Fitting an antibody to the charged loops of a DUF2203 protein

How does an antibody grip a surface where acids, bases and exposed backbone lie side by side? That was the problem posed by our target, a bacterial DUF2203 family protein. The site consisted largely of loops, with lysines and glutamates scattered among glycines and a few aromatic rings, and any polar group buried there would need a partner to replace its water.

Target sequence: MAEYKTKRIFTYEEALEALPQVQKITTEAIQEISVLAAQIFALRDEDQKKRYEKQQAVIVNNWVQTLEQMGCEVKGLWLVDFDNGEGYYCWQYPESNLEYFHGYTEGFAGRSKLF

Starting antibody Fv: VH: DVQLQESGPSLVKPSQTLSLTCSVTGDSLSIRAVSWIRKFPGNRLEYMGYVTRRGGTNYNPSLKSRISITRDTSKNQYYLDLNSVTTEDTATYYCANANLEYWGQGTLVTVSA VL: DIVLTQSPATLSVTPGNSVSLSCRASQSIGQFLHWYQQKSHESPRLLIKAASIRESGIPSRFSGSGSGTDFTLSINSVETEDFGMYFCQQGSSSPLTFGGGTKLEIK

All structures were predicted, and all effects on binding were computed from them rather than measured. H: and L: mark the antibody's heavy and light chains, each numbered sequentially, and residues without a prefix belong to the target. The starting antibody served as the initial working design.

We began with T to N at position H:52 and R to S at position L:54. The predicted effect on binding was essentially null. In CDR-H2, threonine had hydrogen-bonded to E86 and leaned on Y104, whereas asparagine only rested against E86. A new backbone hydrogen bond from H:R53 to G85 may have compensated. Position L:54 hardly reached the target either way, and the working design stood.

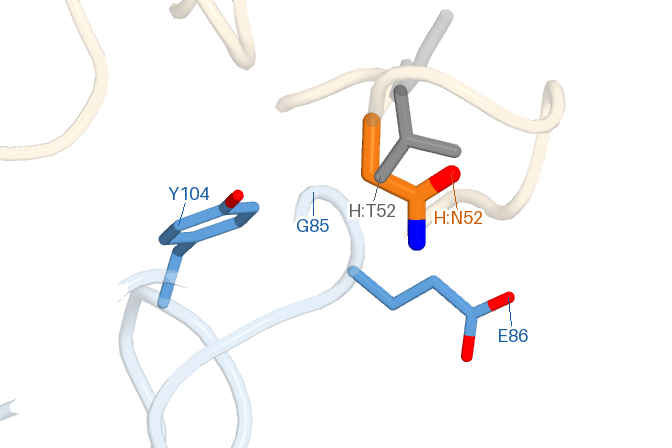
T to N at H:52 near G85, E86 and Y104, with the old side chain gray, the new one orange and target residues blue. Here and below, any dashes link polar atoms that lie close in one sampled model; some don't hold up in repeat predictions, and the text doesn't count them.

Next came R to S at position H:54 and S to R at position L:56. The computed verdict was neutral. Serine replaced a packing contact on E86 with a hydrogen bond, the light-chain contact shifted from E3 to Y4, and L:E55 lost its salt bridge to K5. These exchanges apparently balanced, and neither mutation was kept.

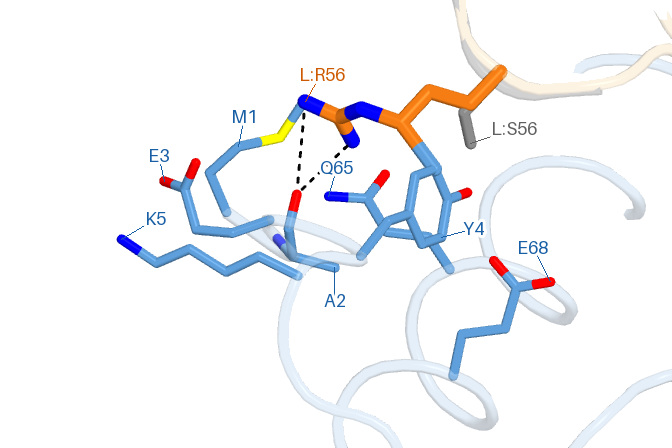
S to R at L:56 beside E3, Y4 and K5.

Changing Y to H at position H:50 and S to Q at position L:93 made a looser binder in the prediction. Tyrosine had covered Y104 and T105. The smaller histidine hydrogen-bonded to T105 but left Y104, and H:N58 lost its bond to E106. Since L:93 remained peripheral, the missing tyrosine seemed the likelier cause.

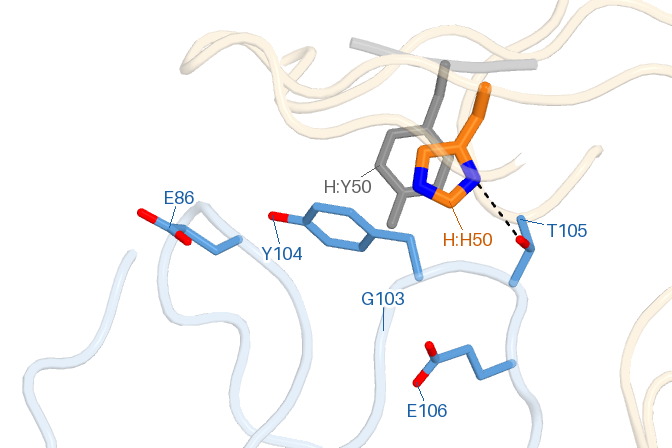
Y to H at H:50 facing Y104, T105 and E106.

The next design combined N to D at position H:99, S to Y at position L:52 and I to V at position L:53. Its predicted effect was unfavorable. In CDR-H3, asparagine had hydrogen-bonded to E73. Aspartate gained salt bridges to K7 and K75 and a bond to Y88, but sat close to E73, where repulsion may have outweighed them. Meanwhile L:Y52 settled against L77, and L:V53 exchanged G76 and L77 for V64.

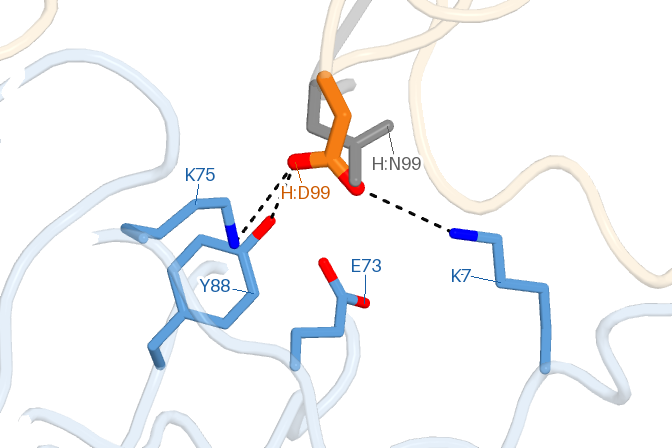
N to D at H:99 among K7, E73, K75 and Y88.

Then came A to W at position H:98, K to Y at position L:49 and L to N at position L:96. The computed verdict was a large loss, with no reliable bound arrangement. The original residues had supplied a close fit against Y104, a salt bridge to E68 and a nonpolar contact with T105, respectively. Crowding by tryptophan was plausible, but any of the three could have been responsible.

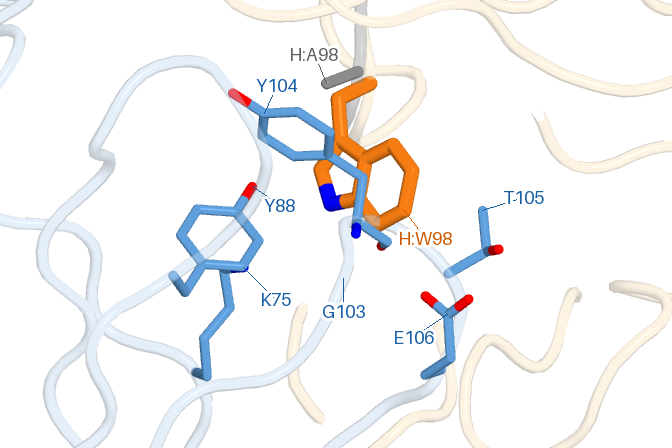
A to W at H:98, laid onto the earlier pose near K75, Y88 and Y104.

With T to R at position H:52 and F to I at position L:32, the antibody was expected to bind more loosely. Arginine formed a salt bridge to E86, but its neighbor H:R54 lost contact with that residue. In CDR-L1, phenylalanine had lain against L79 and F108, which isoleucine only grazed here. Thinner hydrophobic contact may have cost more than the charge pair returned.

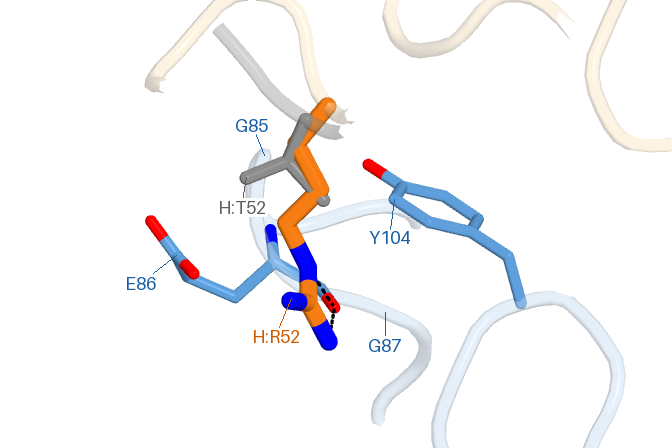
T to R at H:52 beside E86 and Y104.

Another design carried R to Y at position H:32, R to W at position H:54 and Q to V at position L:31. The predicted effect was strongly unfavorable, and no trustworthy complex emerged. The arginines had touched I9 and E86, and glutamine had hydrogen-bonded to the L77 backbone, which a valine side chain cannot do. Without a dependable structure, the cause stayed open.

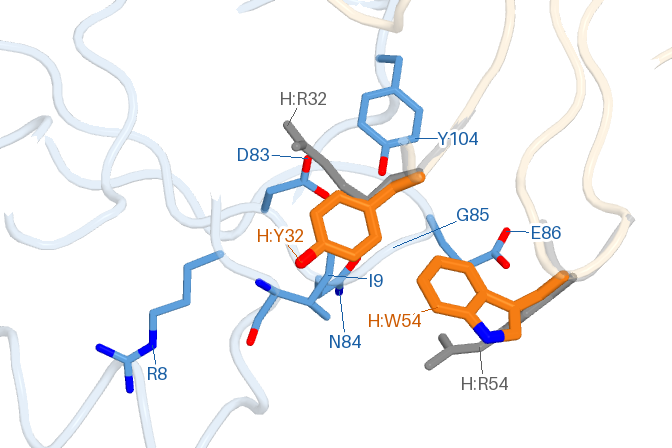
R to Y at H:32 and R to W at H:54, laid onto the earlier pose near I9, G85 and E86.

We then came to D to E at position H:27 and G to R at position H:56. The computed verdict was a gain. Glycine had scarcely reached E86, whereas arginine formed a salt bridge with it and a hydrogen bond to its backbone. H:Y50 also gained a bond to E106. With H:27 making no steady contact, a long cation reaching this acidic patch was the likelier explanation. Both mutations entered the working design.

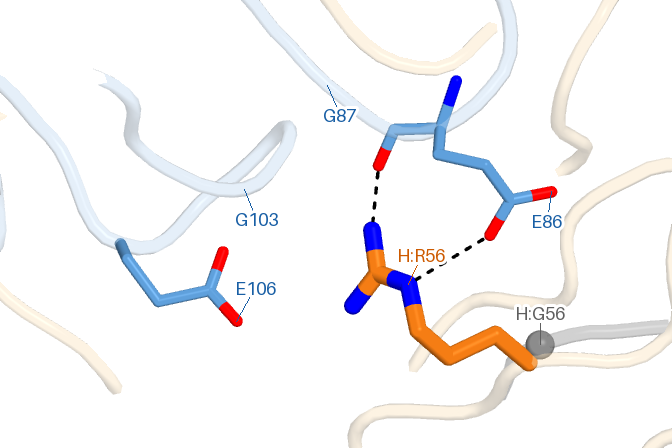
G to R at H:56 near E86 and E106.

Changing Y to M at position H:50 and A to G at position L:50 likely loosened binding. Methionine still covered Y104 and T105, but could not make tyrosine's hydrogen bonds to the Y104 backbone and E106. Position L:50 only brushed K75 and G76 either way. Together with the histidine result, this suggested that H:50 needed both ring and hydroxyl.

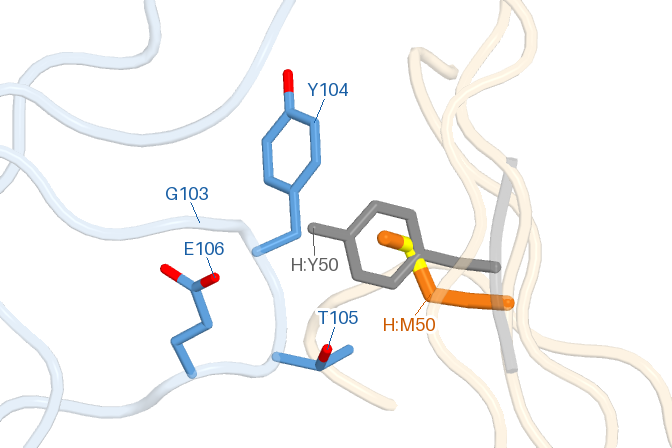
Y to M at H:50 against Y104, T105 and E106.

Next were R to Y at position H:32 and S to Y at position L:92. Their predicted effect was favorable. H:Y32 touched I9 and G85 just as arginine had. The visible change was in CDR-L3, where serine had skimmed the target and tyrosine now lay against F108 and A109, with backbone-to-backbone hydrogen bonds to both. The ring may have helped seat the two loops together. The working design took both mutations.

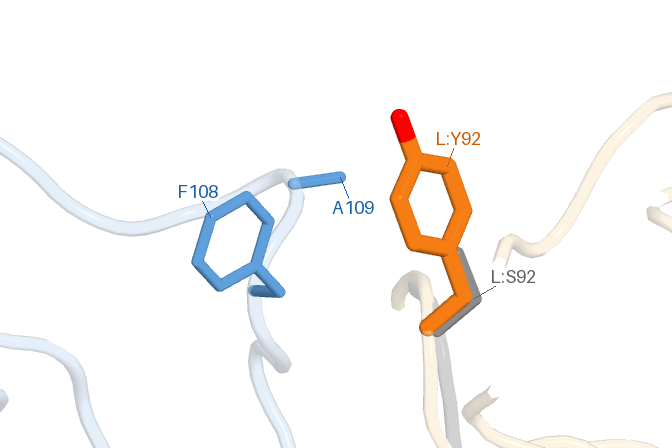
S to Y at L:92 beside F108 and A109.

The following design had A to D at position H:98, Q to T at position L:31 and F to I at position L:32. The computed verdict was a gain, and it became the working design. Aspartate kept the Y104 contact and added a salt bridge to K7, despite lying near D83. Threonine preserved the L77 backbone bond, and this time isoleucine did nestle against L79 and F108. Elsewhere, H:Y47 bonded to T105 and L:H34 met K75, so the benefit may have been spread across the interface.

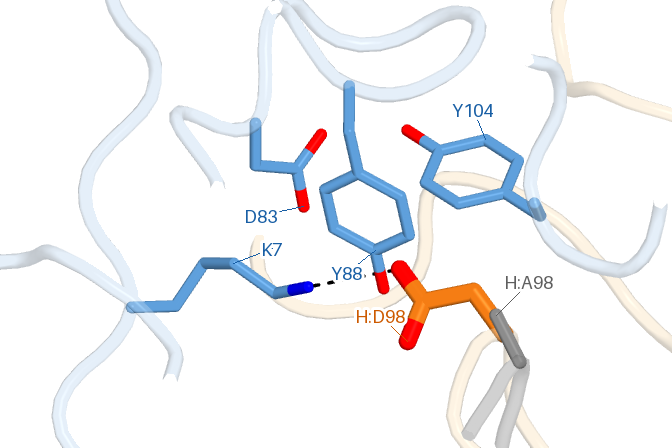
A to D at H:98 among K7, D83, Y88 and Y104.

Changing Y to G at position H:32, R to S at position H:56 and I to V at position L:53 left predicted binding neither tighter nor looser. Glycine gave up K7 and I9, serine traded salt bridges to E86 and E106 for a hydrogen bond to E86, and valine kept the V64 contact. The contacts did not explain why such losses cost so little, but H:R56 evidently was not indispensable. The working design stayed.

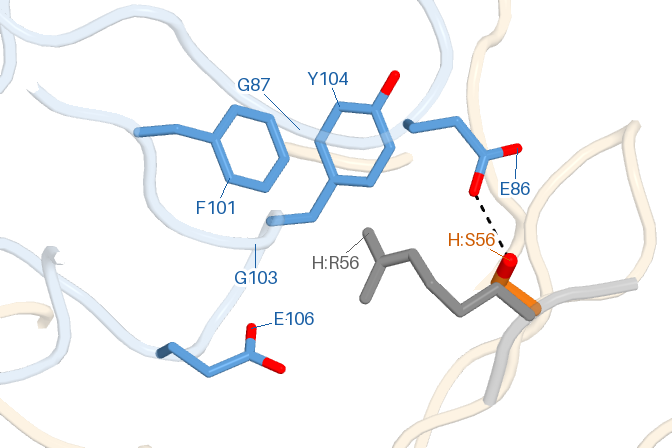
R to S at H:56 near E86 and E106.

Then came Y to F at position H:32 and D back to A at position H:98. The predicted effect was about null, and neither was adopted. Phenylalanine held I9 and G85, and alanine held Y104. Both lost K7, which H:S30 now touched. This argued against the aspartate's salt bridge alone explaining the earlier gain, perhaps because nearby D83 offset it.

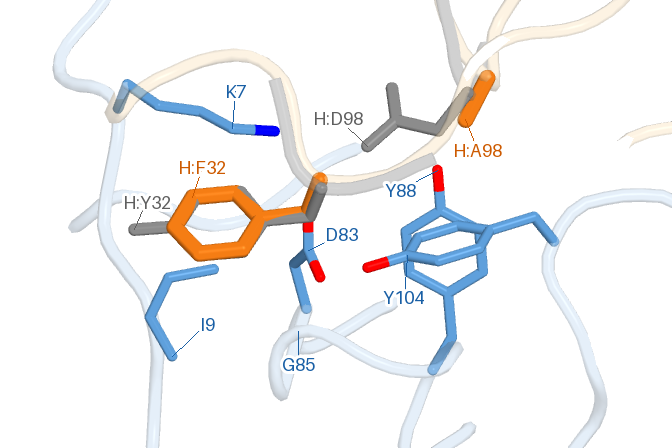
Y to F at H:32 and D to A at H:98 around K7, I9, D83 and Y104.

Another design paired N to R at position H:58 with I back to F at position L:32. The computed verdict was a loss. Arginine turned a hydrogen bond with E106 into a salt bridge, and phenylalanine added contacts with K75 and G76. However, the bond from H:Y47 to T105 disappeared, as did the backbone bond from L:S94 to E106. Either larger residue might have unsettled that loop.

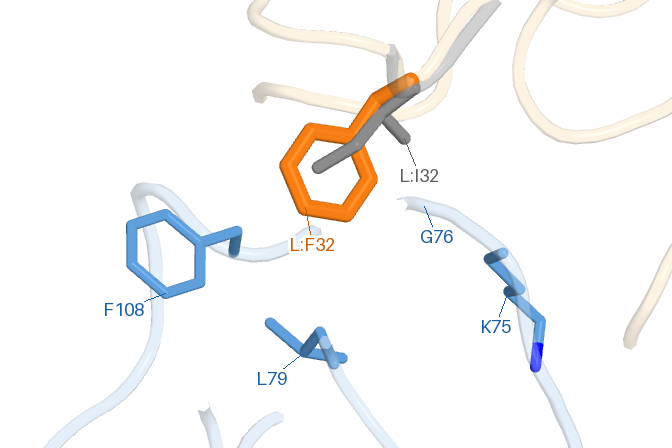
I to F at L:32 among K75, G76, L79 and F108.

With T to W at position H:52, D to R at position H:98 and I to R at position L:53, predicted binding became far looser, and no convincing complex formed. In the earlier geometry, tryptophan would forfeit threonine's bond to E86, H:R98 would face the like-charged K7, and L:R53 would bring charge to V64. Their separate costs were unknown.

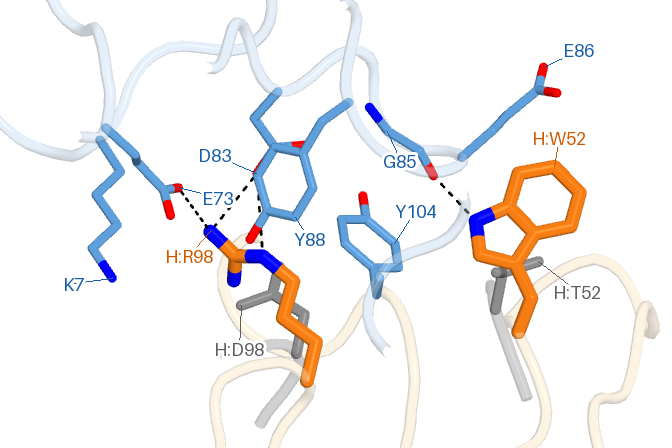
D to R at H:98 and T to W at H:52, laid onto the earlier pose near K7, E86 and Y104.

Next came A to N at position L:50 and L to T at position L:96. The predicted effect was unfavorable. Asparagine kept K75 and G76 and added a bond to the V74 backbone, but threonine nearly lost leucine's contact with T105. H:N99 also released E73, L:I32 left F108, and L:H34 left K75. One new hydrogen bond apparently could not repay that loosening.

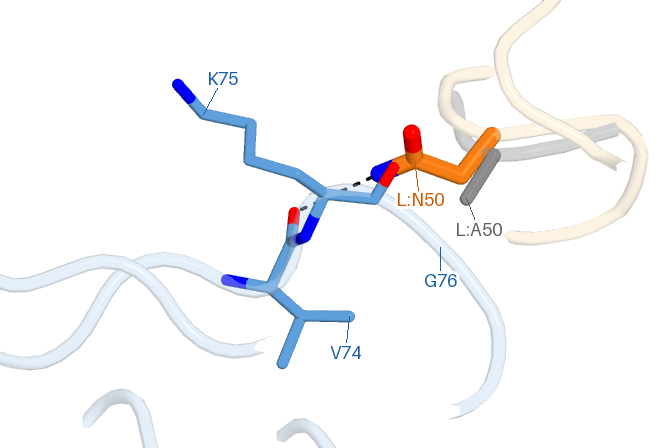
A to N at L:50 beside V74, K75 and G76.

We then saw R to K at position H:54 and S to N at position L:94. The computed verdict was neutral, and neither was kept. Lysine stayed against E86 and added a hydrogen bond through its own backbone, while H:N58 switched its bond from E106 to T105. L:N94 held E106 backbone to backbone as serine had, which probably explained the tolerance there.

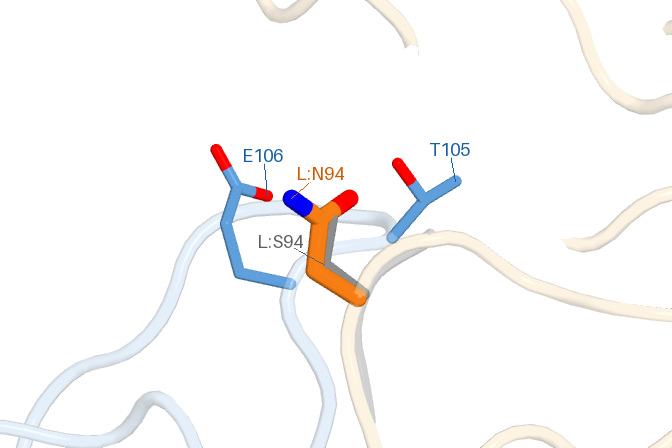
S to N at L:94 next to T105 and E106.

The best design overall therefore carried H:E27, H:Y32, H:R56, H:D98, L:T31, L:I32 and L:Y92. It was predicted to bind far better than the starting antibody, with a confidently modelled interface.

Final sequence: VH: DVQLQESGPSLVKPSQTLSLTCSVTGESLSIYAVSWIRKFPGNRLEYMGYVTRRGRTNYNPSLKSRISITRDTSKNQYYLDLNSVTTEDTATYYCANDNLEYWGQGTLVTVSA VL: DIVLTQSPATLSVTPGNSVSLSCRASQSIGTILHWYQQKSHESPRLLIKAASIRESGIPSRFSGSGSGTDFTLSINSVETEDFGMYFCQQGYSSPLTFGGGTKLEIK

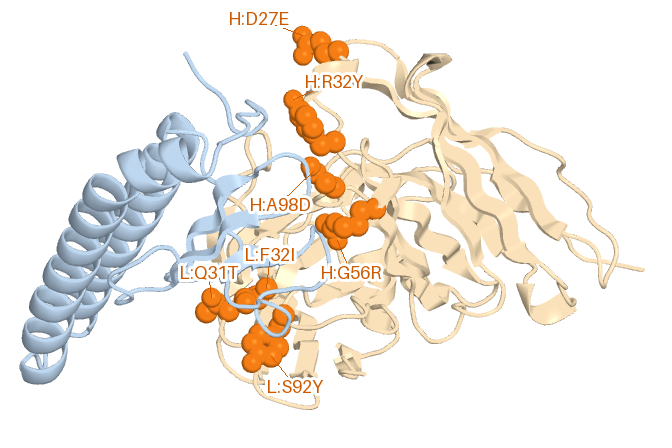
The final complex, with the target pale blue, the antibody pale orange and side chains differing from the start as orange spheres.

So what did this target want? The predictions favored a close hold on the loop from Y104 to A109: tyrosine at H:50 for packing and hydrogen bonding, H:Y47 and L:L96 against T105, H:N58 and the L:94 backbone at E106, and tyrosine at L:92 along F108 and A109. They favored polar partners around E86, with threonine at H:52 and arginine at H:56, though serine was tolerated at the latter.

Elsewhere, the favored models placed a small residue at H:98, neutral asparagine at H:99 facing E73, L:K49 opposite E68, a hydrogen-bonding side chain at L:31 for the L77 backbone, and a hydrophobic one at L:32 against L79 and F108. With the caution that every mutation came with others, the predictions argued against bulk at H:52 or H:98, an acid beside E73, and any new salt bridge bought at the expense of the surrounding packing and hydrogen bonds.